The target was a putative lipoprotein from Enterobacteriaceae: MPFLQHSVVANQLTLLKYNAGLADPQIQAKGDTLYVTGEQVKYRDSREGIIRANRIVMNDLPDGIKTIRITGKSP

The starting binder was a nanobody, numbered here sequentially along its chain: QVQLVETGGGLVQAGGSLRLSCAASGNIFRFLDMGWYRQAPGKQRELVAAITKKGRINYADSVQGRFTISRDNAKNAVYLQMNSLTPEDTAVYFCNAKRARIEGDDDPVEYWGQGTQVTVSS

Structure prediction before any mutation:
């Protein structure tokens, strides 16, 4: 399973909250999929939040992740 | 969209060296896992070397110690230095790029170059 570095995840969570507008964001790796969860509370058009969230995690994506999934809840 | 263009192939005598280059278009190179594959006539395409976006490298057993893969994110390029070449290395060499699929995004996640011929004579 891909390894999530603590310092990388902490930075991503901060950006997910303040840049992508996710309340209580979480990042979990399950198999080769990275799940990003959190309720959108900043952008009225949720696509803006999704675009920002994807960019945030792509900028420091662990090796072995094949898919990024942004959801309102953990799978 | 990513396009890959290989250069540097050619004819070389056994024991010689060649350096392959693969230029990638677009602005997503830093997110791509890159690799070199080869295909000799009548054989299946096989992995030669791979380098992930984080710089982790893997080689086929048959080229370990003779070939070196590297990448330059500033130039959007990946390279394969091939030393101590033998006739068994004769093949078309293909550049490959892979990215993570973003759910809901239909863009391709794998890209191939057209290939460059490497011929090693005895």
């Amino acid at each position: 399973m891909p390894f999530l570095q603590h310092s990388v995840v902490a930075n991503q969570l901060t950006l997910l909250k303040y840049n992508a507008g996710l309340a209580d964001p979480q990042i979990q790796a399950k198999g080769d999929t990275l799940y990003v969860t959190g309720e959108q509370v900043k952008y009225r058009d949720s696509r803006e939040g999704i675009i920002r969230a994807n960019r945030i995690v792509m900028n420091d994506l662990p090796d072995g992740i094949k898919t990024i999934r942004i959801t309102g809840k953990s799978p | 969209q990513v396009q890959l263009v290989e250069t540097g192939g050619g004819l070389v005598q056994a024991g010689g060296s060649l350096r392959l280059s693969c230029a990638a278009s677009g602005n997503i190179f830093r997110f791509l896992d890159m690799g070199w594959y080869r295909q000799a006539p009548g054989k299946q395409r096989e992995l030669v070397a791979a380098i992930t976006k984080k710089g982790r490298i893997n080689y086929a057993d048959s080229v370990q110690g003779r070939f070196t893969i590297s990448r330059d994110n500033a130039k959007n390029a990946v390279y394969l230095q091939m030393n101590s070449l033998t006739p068994e290395d004769t093949a078309v060499y293909f550049c490959n790029a892979k990215r993570a699929r973003i759910e809901g995004d239909d863009d391709p996640v794998e890209y191939w170059g057209q290939g460059t011929q490497v011929t090693v004579s005895s």

Every structure and effect that follows was computed rather than measured, with each outcome reflecting how a predicted interface was rated.

The first round tried Lys54Asn in the binder's CDR2, where the lysine formed a salt bridge with target Asp60 and rested against Pro62 and Asp63. The substitution was predicted to strengthen binding and was kept. Asparagine gave up the salt bridge but hydrogen-bonded to target Asp63 and the backbone of Leu61, suggesting that a short polar side chain fitted this loop more closely.

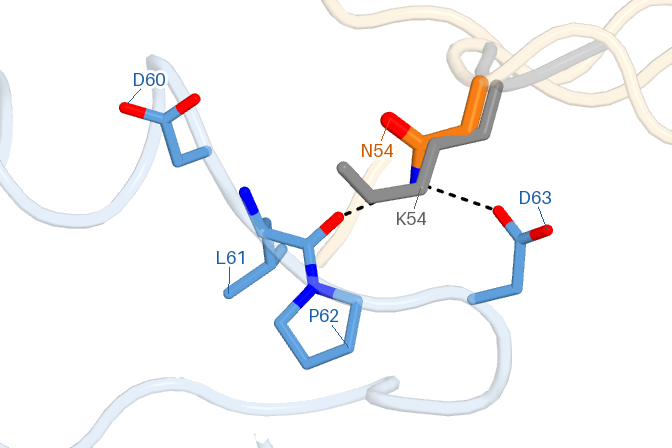
Lys54Asn beside target Asp60, Leu61, Pro62 and Asp63, with the old side chain gray, the new one orange and target residues blue. Each close-up shows one of several predicted models, with close polar atoms joined by dashes; the text goes by what most predictions agree on, which may be fewer bonds.

Next, Asn54Arg replaced that same asparagine, with its hydrogen bonds to target Leu61 and Asp63. Predicted binding weakened, so asparagine stayed. Arginine lay against target Pro62 and Asp63 without either hydrogen bond or a salt bridge. Positive charge near an acidic loop was apparently no replacement for well-placed bonds.

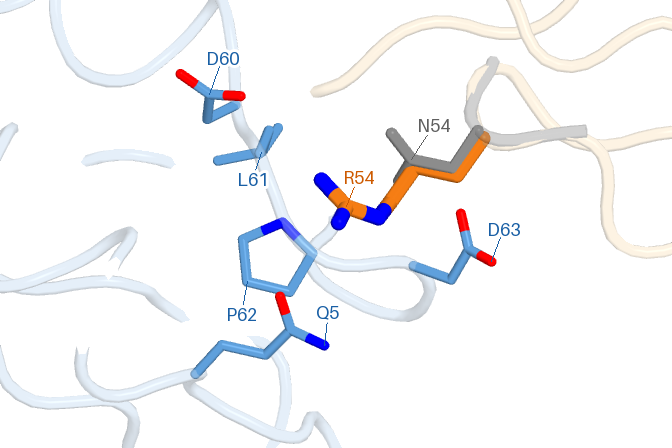
Asn54Arg with target Gln5 and the stretch from Asp60 to Asp63.

The third round moved to CDR1 with Ile28Asp, at a position that had no consistent contact with the target. Predicted binding was essentially unchanged, and isoleucine was retained. The aspartate did form a salt bridge with target Arg55, but the cost of drawing both charges away from water may have offset their attraction.

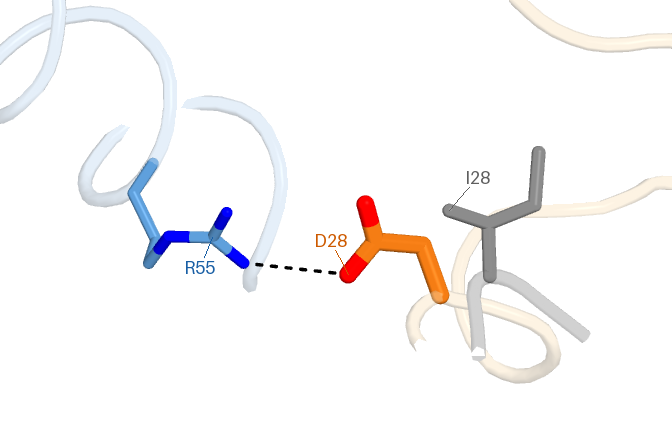
Ile28Asp and target Arg55.

Round four combined Arg56Lys + Arg101Ile + Glu103Asp. In CDR2, Arg56 had a salt bridge to target Asp63. In CDR3, Arg101 made backbone-to-backbone hydrogen bonds with target Lys66 and Ile68, while Glu103 made one with Ile68 and a salt bridge with Arg69. The set was predicted to weaken binding and was dropped. All those interactions survived, and Ile101 added contact with target Thr67, but binder Lys53 lost its salt bridge to Asp63 and binder Ala100 its contact with Lys66. The nanobody may have shifted, though no single substitution could be blamed.

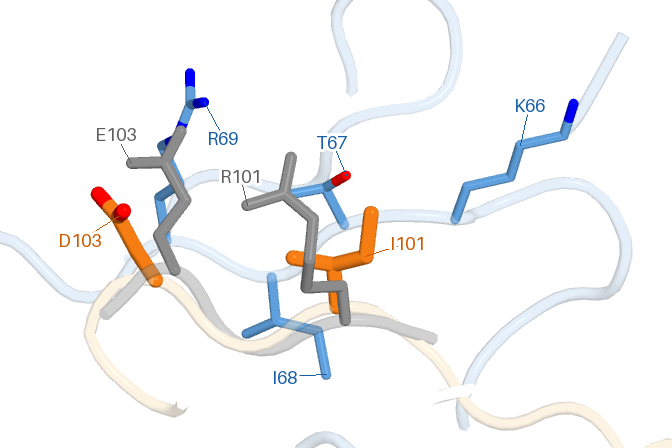
Arg101Ile + Glu103Asp alongside target Lys66, Thr67, Ile68 and Arg69.

Arg101Gly then changed only the residue whose backbone paired with target Lys66 and Ile68. Modelled binding was weaker than for the best design so far, and arginine remained. Glycine made the same backbone bonds, so the contacts did not explain the result. One possibility was that a more flexible loop cost more to hold in place.

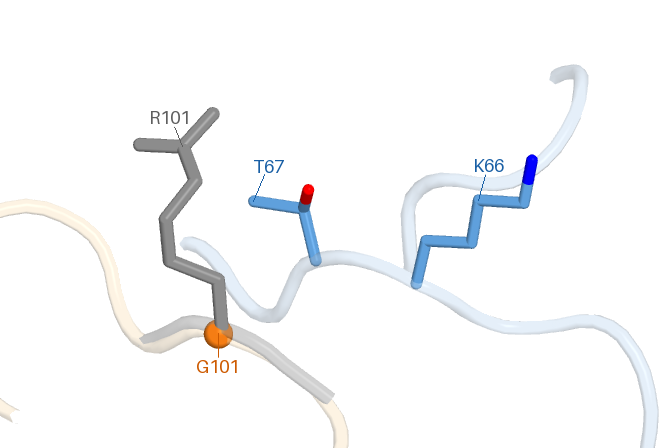
Arg101Gly near target Lys66 and Thr67.

In round six came Lys53Phe + Arg101Pro + Glu110Thr. Binder Lys53 touched target Leu61 and paired with the charge of Asp63, Arg101 supplied its backbone bonds, and Glu110 in CDR3 had no regular partner. This combination was predicted to weaken binding greatly and was discarded. No reliable pose emerged, leaving the new contacts unknown. Phenylalanine cannot form a salt bridge and proline has no backbone amide hydrogen to donate, so either could have contributed.

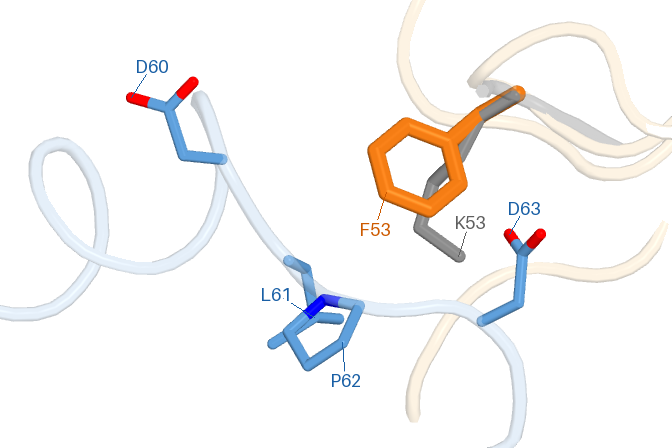
Lys53Phe, with the variant laid onto the earlier design's pose, beside target Asp60 through Asp63.

Round seven tested Phe31Leu + Asp33Gly + Arg101Thr. In CDR1, Phe31 sat against target Met58 and Asn59, and Asp33 lay near the similarly charged target Asp63. Arg101 still paired with the target backbone. Predicted binding weakened sharply, and none of the three was kept. The binder could not be placed with confidence. Any relief of charge repulsion may have been outweighed by losing the aromatic ring, loosening CDR1 or replacing the arginine.

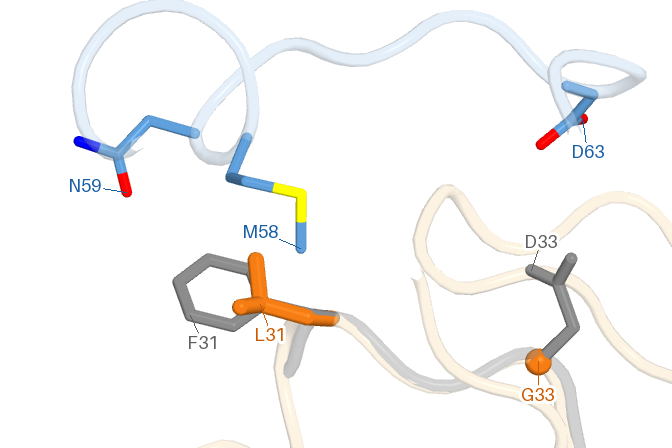
Phe31Leu + Asp33Gly, superimposed on the earlier design's pose, with target Met58, Asn59 and Asp63.

Arg30Phe followed, replacing a CDR1 arginine that, in the best design so far, sat near the positive charge of target Arg55. It was predicted to weaken binding and was set aside. Phenylalanine removed the like-charge pairing and leaned on target Asn59, so the contacts offered no clear explanation. Perhaps these polar surroundings suited a hydrophobic ring poorly.

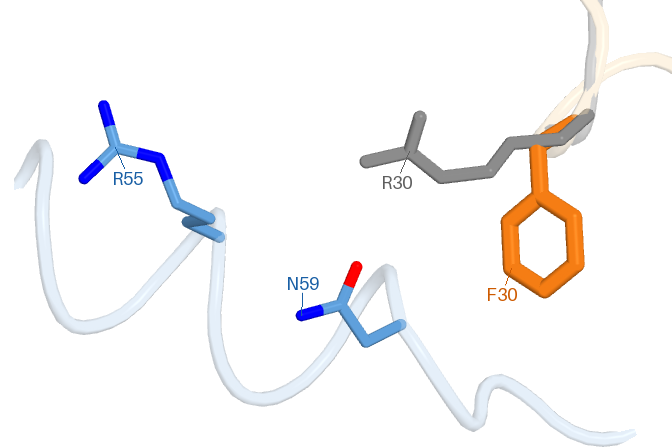
Arg30Phe with target Arg55 and Asn59.

The ninth round brought Lys53Phe + Asn54Lys + Ala100His. Binder Lys53 and Asn54 both engaged target Leu61 and Asp63, while Ala100 in CDR3 nestled against target Lys66 and Ile68. Binding was predicted to be far weaker, and the set was rejected. With no dependable pose, the cause stayed uncertain. Histidine may have crowded the alanine's site, or the CDR2 substitutions may have loosened the hold on Asp63.

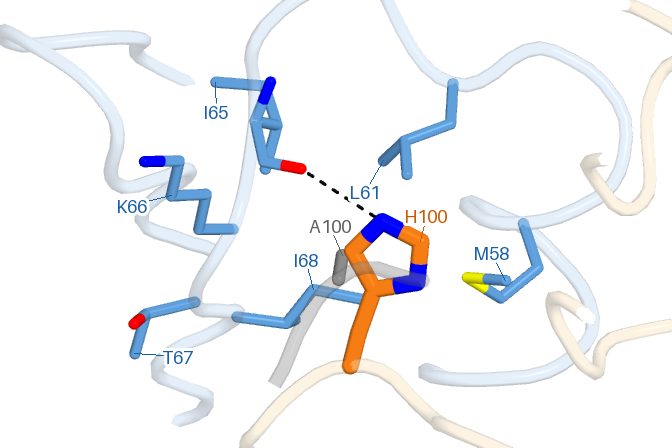
Ala100His among target Met58, Leu61 and Ile65 through Ile68.

Glu103Arg reversed the charge of the binder residue that bonded to the backbone of target Ile68 and formed a salt bridge with Arg69. The prediction was weaker binding, so glutamate stayed. Arginine preserved the backbone bond and touched target Thr67 and Arg69, but it put two positive charges close together. Repulsion in place of attraction was the likely cost.

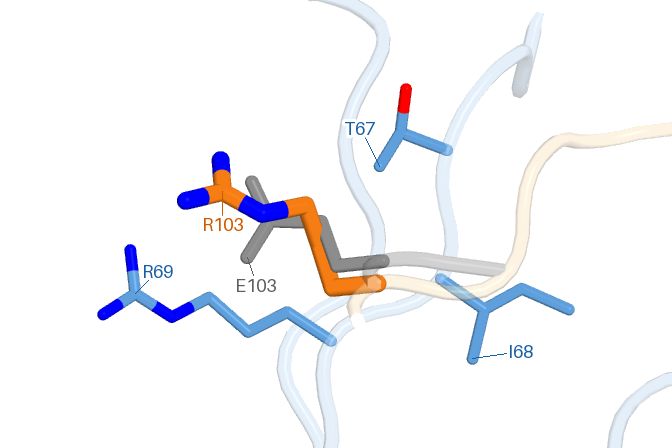
Glu103Arg next to target Thr67, Ile68 and Arg69.

Round eleven joined Asn54Lys + Arg56Lys + Ile102Leu. Binder Asn54 hydrogen-bonded to target Leu61 and Asp63, Arg56 had its salt bridge to Asp63, and Ile102 in CDR3 touched the target's own Asn54, in a helix. Together they were predicted to strengthen binding, and all three were carried forward. Lys54 regained the salt bridge to target Asp60, Lys56 only grazed Asp63, and Leu102 reached target Ile50, Ile68 and Ile70 as well as Asn54. Since lysine at 54 had earlier been less favorable than asparagine, the broader hydrophobic contact was a plausible source of the gain, although it was not tested alone.

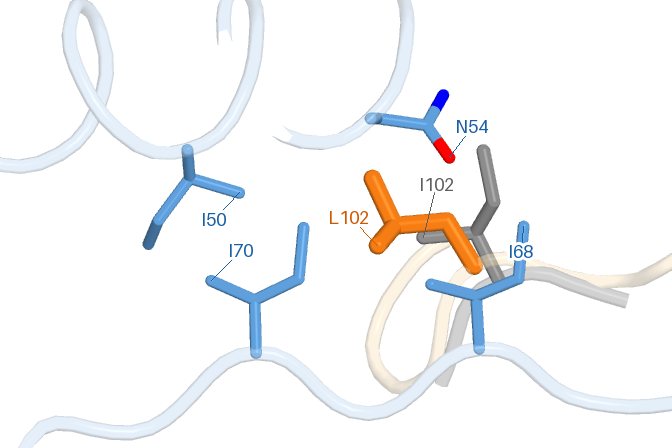
Ile102Leu among target Ile50, Asn54, Ile68 and Ile70.

On this new background, Ala100Trp + Arg101Pro altered two neighbors that met target Lys66 and Ile68, the alanine through packing and the arginine through its backbone. A large weakening of binding was predicted, and neither was adopted. The complex had no trustworthy arrangement to inspect. Tryptophan may have been too bulky, and proline may have interrupted the backbone pairing, but their effects could not be separated.

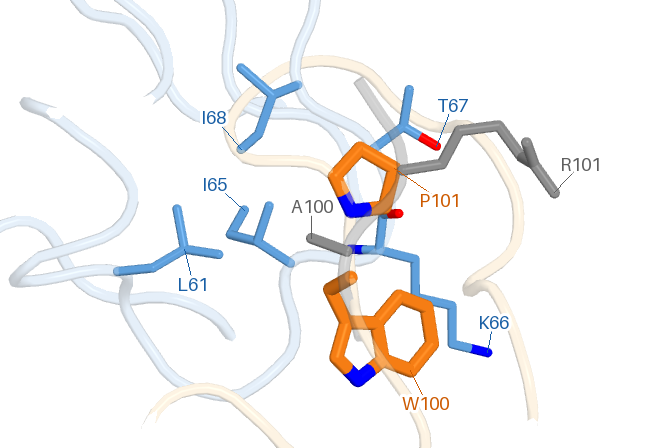
Ala100Trp + Arg101Pro, overlaid on the earlier design's pose, with target Leu61 and Ile65 through Ile68.

Round thirteen returned to CDR2 with Thr52Tyr, where threonine touched target Asp63 and hydrogen-bonded to it. The substitution was predicted to weaken binding and was not retained. Tyrosine still touched Asp63, but the hydrogen bond disappeared, as did the salt bridge from binder Lys53. The larger ring probably misplaced the hydroxyl and disturbed its neighbor.

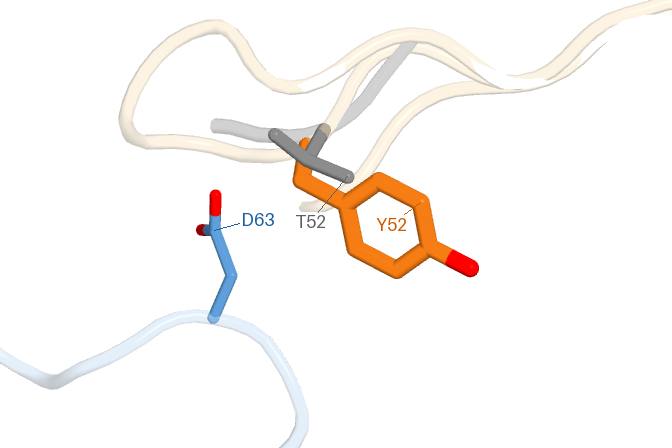
Thr52Tyr beside target Asp63.

Then came Arg30Ala + Asp33Ser + Glu103Asp. At this stage binder Arg30 just brushed target Asn59, Asp33 remained near target Asp63, and Glu103 engaged target Ile68 and Arg69. Predicted binding was much weaker, leaving the best design so far in place. The pose was too uncertain to reveal why. Shortening Glu103 had now featured in two unfavorable combinations, though never by itself.

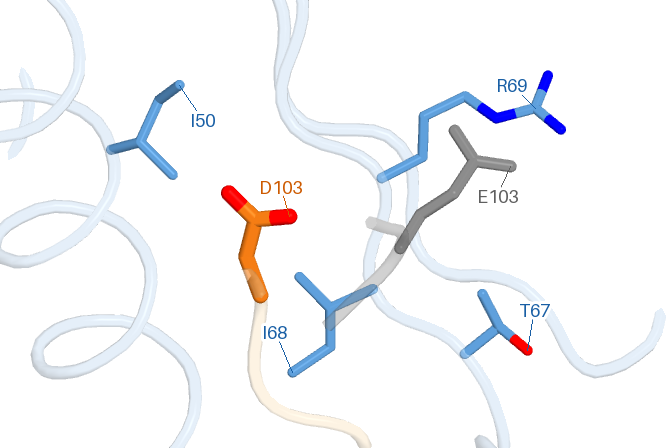
Glu103Asp, placed on the earlier design's pose, with target Ile50, Thr67, Ile68 and Arg69.

Round fifteen paired Lys54Asn + Leu102Met. The lysine had contacted target Asp60 and Asp63, and the leucine target Ile50, Asn54, Ile68 and Ile70. The pair was predicted to strengthen binding greatly, and both were kept. Binder Asn54 restored its hydrogen bonds to target Leu61 and Asp63, while Met102 settled against target Asn54 and Met58. Binder Glu103 lost its salt bridge to Arg69 but gained contact with target Ile50 and hydrogen bonds to target Asn54 and the Ile70 backbone. Binder Ala100 no longer touched Ile68. The first round supported a contribution from asparagine, and flexible methionine may have let CDR3 seat itself differently.

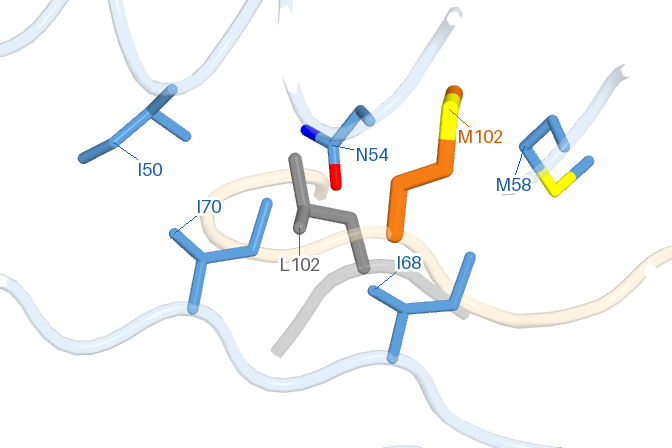
Leu102Met among target Ile50, Asn54, Met58, Ile68 and Ile70.

In round sixteen, Arg101Ser revisited the arginine paired with the backbone of target Lys66 and Ile68. Computed binding weakened, and arginine was retained. Serine, like glycine, preserved the pairing. This suggested that arginine's length or charge helped in a way the contacts did not reveal.

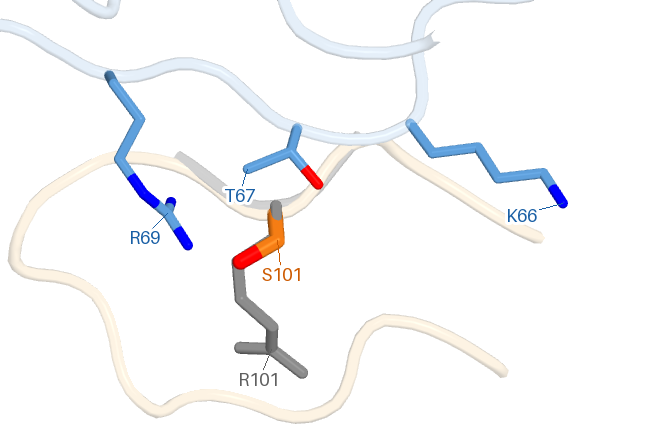
Arg101Ser near target Lys66, Thr67 and Arg69.

The best design overall came from round fifteen. It carried Lys54Asn + Arg56Lys + Ile102Met relative to the start and was predicted to bind far more strongly: QVQLVETGGGLVQAGGSLRLSCAASGNIFRFLDMGWYRQAPGKQRELVAAITKNGKINYADSVQGRFTISRDNAKNAVYLQMNSLTPEDTAVYFCNAKRARMEGDDDPVEYWGQGTQVTVSS

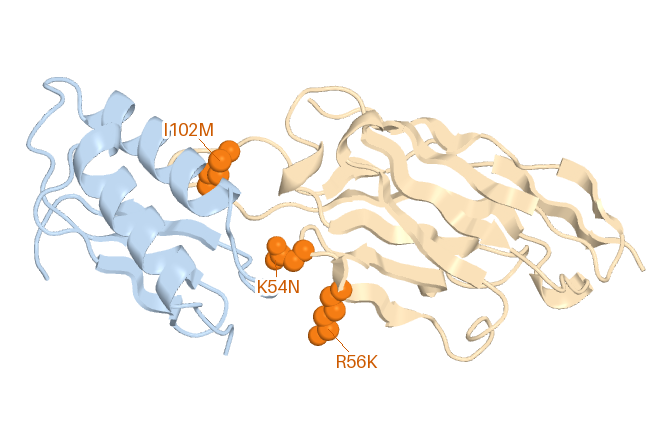
The whole final complex, with the target pale blue, the binder pale orange and side chains that differ from the start as orange spheres.

Taken together, the predictions favored a binder that held two parts of this target. The loop around target Asp63 called for polar partners in CDR2: a small hydroxyl-bearing threonine at 52, a positive lysine at 53, and a short amide at 54 that also reached the Leu61 backbone. A salt bridge from binder position 56 appeared dispensable.

Along the target's strand and neighboring helix, the predictions favored backbone pairing through binder Arg101 and Glu103, with a flexible hydrophobic side chain at 102, best seen as methionine alongside binder Asn54. Small Ala100 and aromatic Phe31 completed the packing, although they, like Lys53, were changed only in combinations.

The predictions argued against bulky rings at binder positions 30 and 52, arginine at 54 or 103, and glycine or serine at 101. More tentatively, they disfavored phenylalanine at 53, large residues at 100 and proline at 101. An added salt bridge was not enough to strengthen predicted binding, and well-placed hydrogen bonds and close packing seemed to matter more.